Scientist: A tyrosine stands among leucines and isoleucines on a helical face of our target, a double-stranded DNA-binding protein from a Thermoprotei archaeon. The binder is a nanobody, numbered sequentially along its chain.

Target sequence: MSEDKSLELLRKKKLLELQMKLLEKQLREKEPKISPKKILESVLTPKAKEILREARRQYPEATERVIEILANYVVEKGIKKIDGVTLYNIFLNLGLPVRIETKIVYKSRGEVKSIRELLKNKED

Starting nanobody: EVQLVESGGGLVQAGGSLGLSCSASGLIAFLLNVGWYRQAPGKQREFVARINLLVRTQYADTVKGRFTISRDNAKNTVYLQMNSLKPEDTAVYYCSSLDVLLEQYWGQGTLVTVSS

Folding the sequences together gives this model.
């Protein structure tokens, strides 16, 4: 059981590495390189983009590191959508609380709501 | 799905040192954080240390100055170096991670016993 789990872990790691190499080779051969950062931008909701802009303003160096890592994660895992709640919580868990203007959360069913109300969806 | 495997637990004399390792099924570079919790018999699980993807570290007050968490992305492993061990450090130590989608994962634990 533990040996099987350990072997399975190694296989998954190898598959991920192979997948990354194949993707890199394919991108190199076909087109000007498609940046993972452009792919990340395509999966961010408008609210997530607004949070990311605020994060850049408040934490410029850290946010560029987060963008790089998140972009590669999105490509690696095939993530199709990242909303504002998820992005806010990513920064919060890194110790970088993003101060949010009310307009980011405004007009949920005609009411102005705080970012905390938006975060009620999935906290665990 | 992330799977975490701890190693390095054992018996050590008070004042001694012990190093723990945590290996992950996915790349630790993509985990929001990886850390250690511990649970002594009859007590609640308590936070020990964590290192996030920006390589920032956080420690419980009870271990500051004695324990050091680090990561090695090339070996896909997070380490907990425990120095100046005390009998109060006796516990099962669990590796835990939070991925970037905020899902939490736990290892099975490794026992550390510190004798007087």

How do they meet?

Colleague: Every structure and outcome here comes from computer models, with nothing measured. That tyrosine is the target's Tyr73, touched by the binder's Phe30 in CDR1 and by Val100 and Leu101 in CDR3. The target's Leu94 meets Leu32 in CDR1 and Asn52, Leu53 and Leu54 in CDR2. Each step makes one swap in the reference, meaning the best design so far.

Scientist: What does Val100→Arg do in CDR3?

Colleague: It is predicted to destabilize the complex greatly. Valine rests against the target's Leu70 and Tyr73, while the arginine variant has no reliable placement. A charge is probably hard to accommodate on that greasy surface.

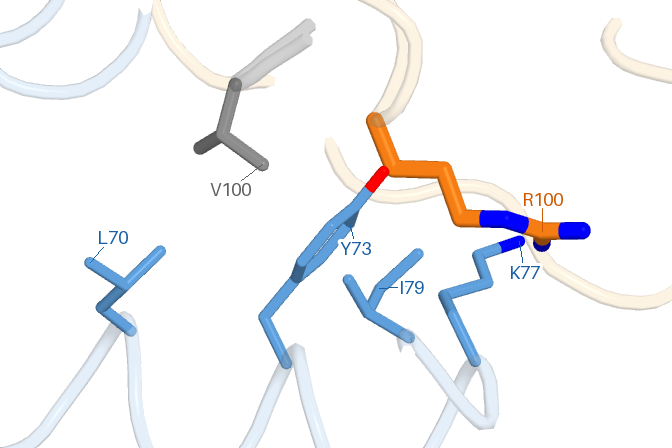
Val100→Arg laid onto the reference pose near Leu70 and Tyr73, with the old side chain gray, the new one orange and target residues blue. Throughout, dashed lines are the polar contacts of just the one model drawn; some don't hold up in repeat predictions, and the text doesn't count them.

Scientist: And Leu54→Asn, in CDR2?

Colleague: A large predicted loss. Leucine lies against the target's Leu94, and with asparagine the binder's position becomes uncertain. The two are similar in size, so the likely cost is trading hydrocarbon for a polar amide.

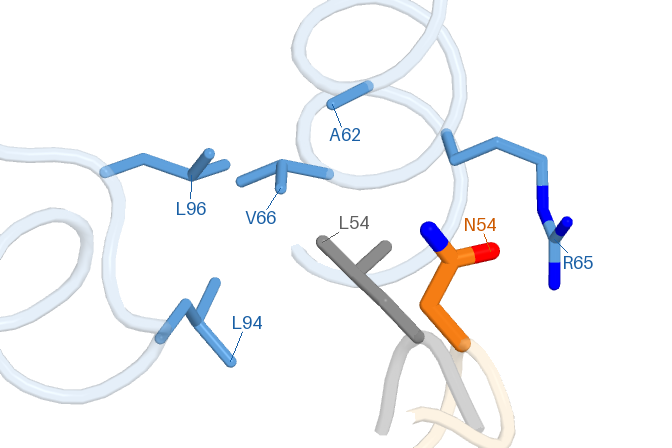
Leu54→Asn laid onto the reference pose, beside the target's Val66, Leu94 and Leu96.

Scientist: What about Leu54→Pro?

Colleague: Predicted affinity is much lower, again without a dependable pose. Proline is nonpolar, but its ring restricts the backbone and may lack leucine's reach toward the target's Leu94.

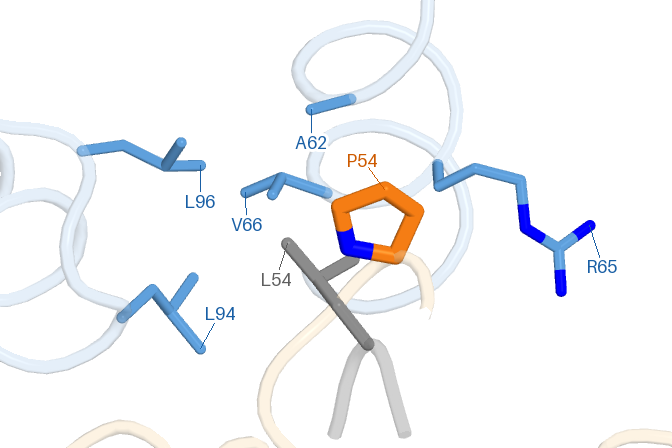
Leu54→Pro with the target's Ala62, Arg65, Val66, Leu94 and Leu96.

Scientist: Next door, how does Leu53→Glu fare?

Colleague: That is a predicted loss. Leucine touches the target's Ile69 and Leu94. Glutamate keeps Ile69 and forms a salt bridge with the target's Arg65, but gives up Leu94. Elsewhere, the binder's Leu54 picks up Leu96 and its Leu32 leaves Asn93. An exposed ion pair apparently does not repay the lost nonpolar contact.

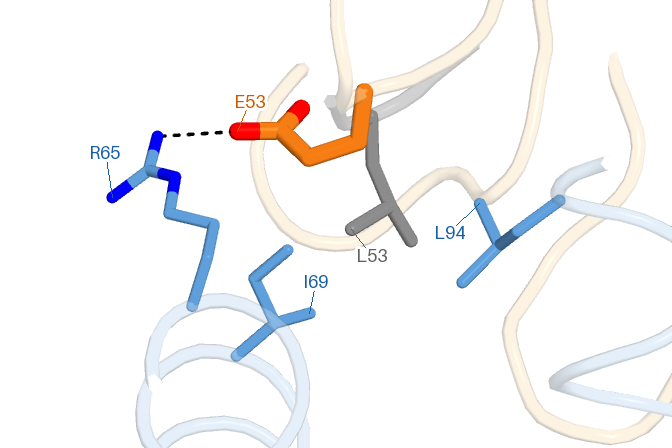
Leu53→Glu with the target's Arg65, Ile69 and Leu94.

Scientist: What happens with Val100→Phe?

Colleague: It is predicted to stabilize the complex greatly, and it becomes the reference. The ring keeps valine's partners on the target, Leu70 and Tyr73, and extends to Ile69 and Ile90. It plausibly fills a hydrophobic hollow that valine only partly occupies.

The binder also shifts. Its Phe30 gains Ile69 and its Arg56 hydrogen-bonds to the backbone of Gly95, while its Leu32 loses Asn93 and its Leu53 loses Ile69. Some of the effect may come from that repositioning.

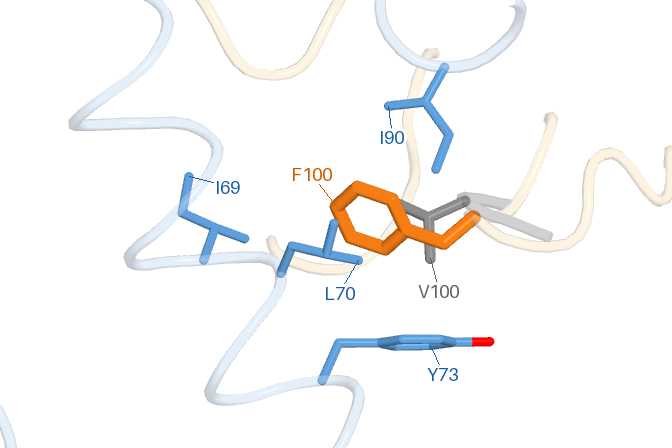
Val100→Phe among the target's Ile69, Leu70, Tyr73 and Ile90, with the old binder laid onto the new pose.

Scientist: With Phe100 in place, what does Phe30→Asn do in CDR1?

Colleague: Predicted affinity is about unchanged, so the reference keeps Phe30. The ring spreads over the target's Ile69, Asn72, Tyr73 and Glu76. Asparagine still touches Tyr73 and hydrogen-bonds to Glu76. This edge of the site is partly polar, so that bond may compensate for the smaller contact area.

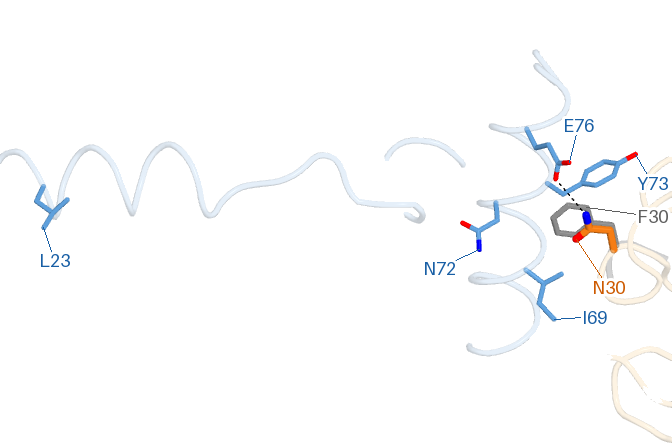
Phe30→Asn with the target's Ile69, Asn72, Tyr73 and Glu76.

Scientist: And Leu101→Ile, in CDR3?

Colleague: It is predicted to destabilize the complex. Leucine sits against the target's Ile79, whereas isoleucine only grazes Tyr73, Ile79 and Thr86. Isoleucine has the same atoms but branches closer to the backbone, which seems to leave it less well seated.

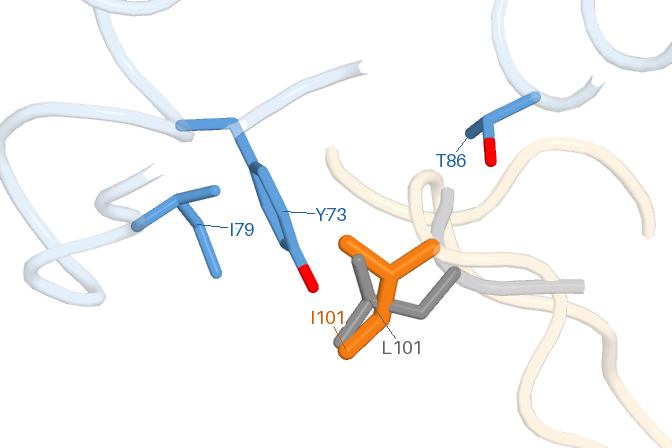
Leu101→Ile with the target's Tyr73, Ile79 and Thr86.

Scientist: How does Leu54→Lys turn out?

Colleague: The predicted loss is large. In the current reference, Leu54 nestles against the target's Arg65, Val66 and Leu94. Lysine yields no trustworthy pose, perhaps because it brings a positive charge to a mostly nonpolar spot beside an arginine.

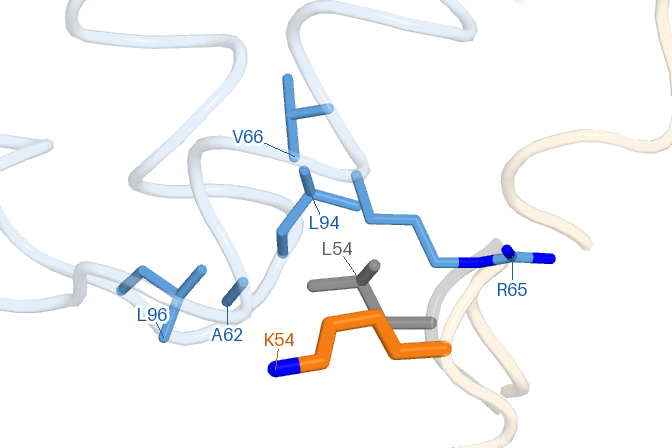
Leu54→Lys laid onto the reference pose, near the target's Arg65, Val66 and Leu94.

Scientist: What about Phe100→Ile?

Colleague: Predicted affinity falls sharply. Isoleucine holds the target's Leu70 and Tyr73 but loses Ile69 and Ile90, leaving the same partners valine has. The binder's Leu32 regains Asn93 and its Leu101 regains Tyr73, while its Arg56 loses the bond to Gly95. Isoleucine looks too small to span the hollow.

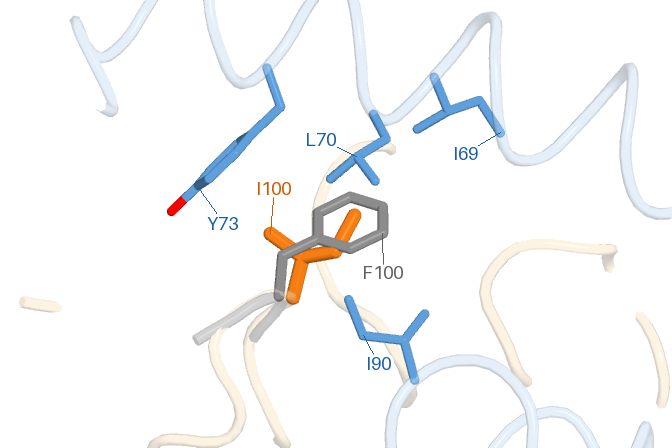
Phe100→Ile with the target's Ile69, Leu70, Tyr73 and Ile90.

Scientist: And Leu54→Tyr?

Colleague: It is predicted to destabilize the complex severely. Tyrosine keeps the target's Leu94, adding a backbone-to-backbone hydrogen bond, and exchanges Arg65 and Val66 for Ala62 and Leu96. The binder moves, and its Asn33 hydrogen-bonds to Asn93, but its Phe30 comes away from Ile69, Asn72 and Tyr73. The bulky ring appears to fit only at the expense of packing elsewhere.

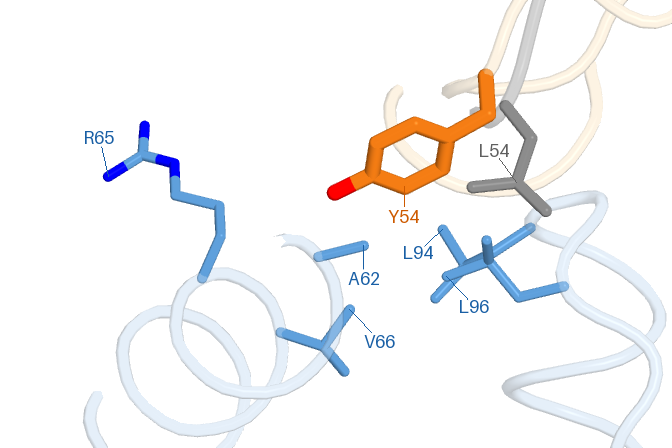
Leu54→Tyr near the target's Ala62, Leu94 and Leu96, with the old binder laid onto the new pose.

Scientist: In CDR1, what does Leu32→Ile do?

Colleague: It brings a predicted gain, and the reference now carries both Ile32 and Phe100. Leucine touches the target's Ile90 and Leu94, and isoleucine keeps both and adds Asn93. Its earlier branch may follow this helix more closely. The same exchange is a predicted loss at the binder's position 101, so the preference seems to depend on local shape.

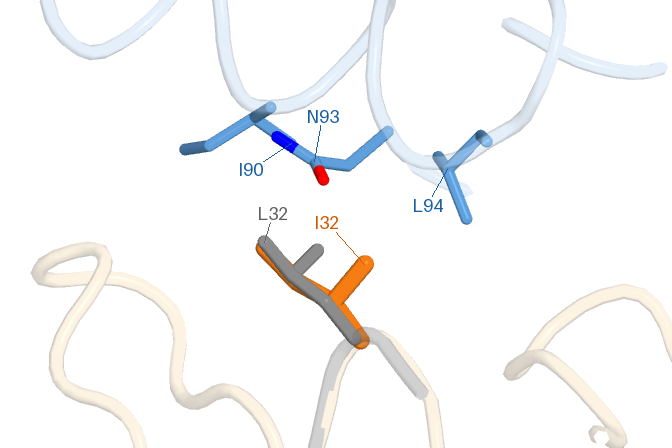
Leu32→Ile with the target's Ile90, Asn93 and Leu94.

Scientist: How about Arg56→Gly, in CDR2?

Colleague: There is no appreciable predicted change, and Arg56 stays. In this reference the arginine only brushes the target's Leu94, Gly95 and Leu96, and glycine makes no lasting contact. That suggests the side chain contributes little here.

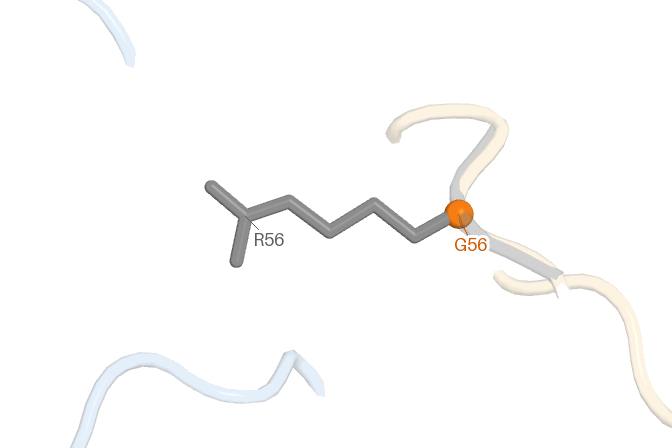
Arg56→Gly with the old binder laid onto the new pose and no target residue near enough to draw.

Scientist: What comes of Asn52→Lys, in the same loop?

Colleague: A large predicted loss. Asparagine tucks against the target's Leu94, while lysine just skims Leu92 and Asn93. The binder's Leu102 also loses its contact with Thr86. A long, charged chain probably cannot occupy asparagine's compact space.

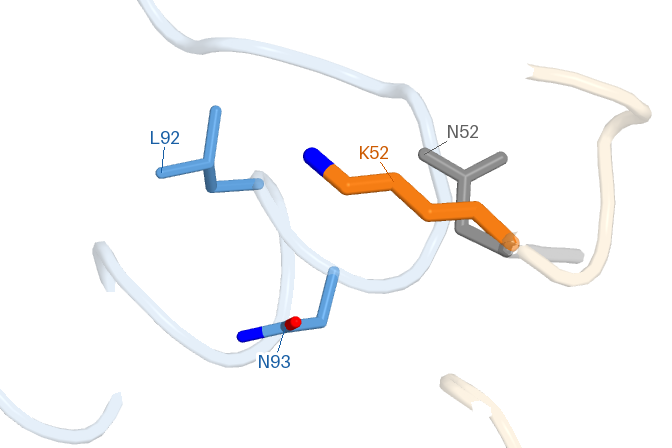
Asn52→Lys near the target's Leu92 and Asn93, with the old binder laid onto the new pose.

Scientist: And Asn52→Val?

Colleague: Predicted affinity is far lower. Valine still touches the target's Leu94, though the binder shifts and its Phe30 picks up the target's Leu23. Those contacts do not explain the drop. Asparagine's amide may matter, since it bonds to Leu94's backbone in the starting design, but that bond is not evident in this reference.

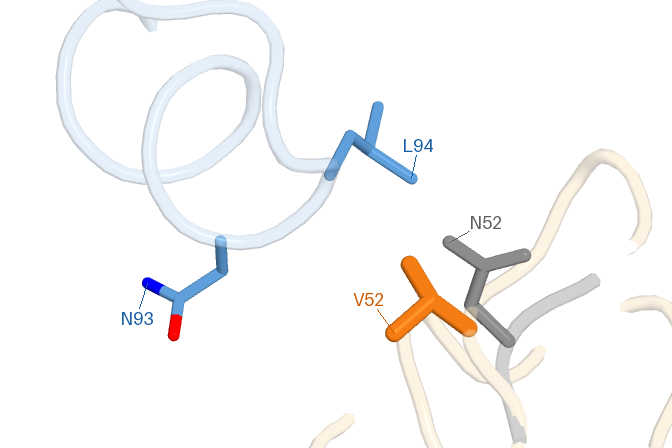
Asn52→Val beside the target's Asn93 and Leu94, with the old binder laid onto the new pose.

Scientist: What does Phe100→Leu do?

Colleague: It is predicted to destabilize the complex substantially. Leucine retains the target's Leu70, Tyr73 and Ile90 but misses Ile69. Taken with valine and isoleucine, this suggests that being hydrophobic is not enough, and that the ring's breadth and flatness matter.

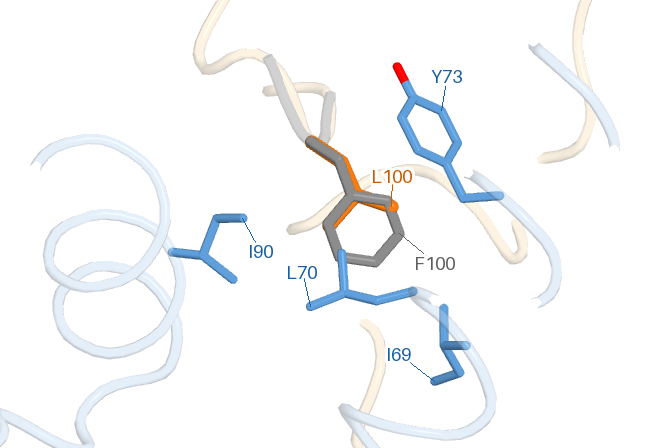
Phe100→Leu with the target's Ile69, Leu70, Tyr73 and Ile90.

Scientist: And Leu53→Arg?

Colleague: The predicted loss is steep. Leucine touches the target's Ile69 and Leu94 in this reference. Arginine keeps Ile69, drops Leu94 and puts its charge close to the target's Arg65. The binder's Phe30 also loses Ile69 and Asn72, and its Leu102 loses Thr86. Both charged swaps here give up Leu94, and repulsion may explain why arginine costs more than glutamate.

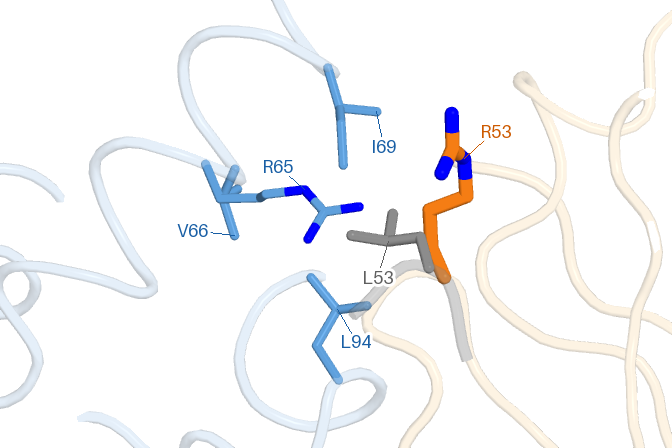
Leu53→Arg with the target's Arg65, Val66, Ile69 and Leu94.

Scientist: Which design comes out best overall?

Colleague: The one carrying Val100→Phe and Leu32→Ile. Its modelled interface is confident, and its predicted affinity is much higher than the starting design's.

Final nanobody: EVQLVESGGGLVQAGGSLGLSCSASGLIAFLINVGWYRQAPGKQREFVARINLLVRTQYADTVKGRFTISRDNAKNTVYLQMNSLKPEDTAVYYCSSLDFLLEQYWGQGTLVTVSS

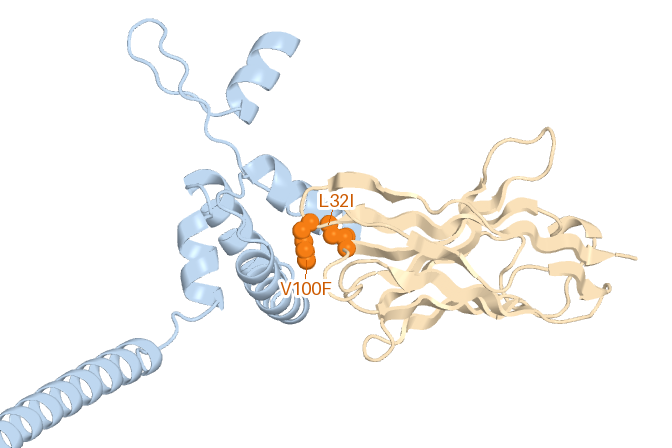
The whole final complex, with the target pale blue, the binder pale orange and the changed side chains, Ile32 and Phe100, as orange spheres.

Scientist: So what does this target want from a binder?

Colleague: The predictions favor closely fitted nonpolar side chains. At the binder's position 100, they favor phenylalanine spanning the target's Ile69, Leu70, Tyr73 and Ile90. Around the target's Leu94, they favor isoleucine at 32, asparagine at 52 and leucines at 53 and 54. Leucine at 101 suits the target's Ile79. The binder's Leu98 and Leu102 also make contact, but no swap tests them. The edges look more forgiving, since 30 accepts asparagine and 56 accepts glycine.

The predictions argue against positive charge at 52, 54 or 100, either charge at 53, and smaller aliphatic residues at 100. They also disfavor valine at 52, isoleucine at 101, and polar, rigid or bulky replacements at 54. A new salt bridge or hydrogen bond is not expected to help here if it costs hydrophobic packing at the heart of the site.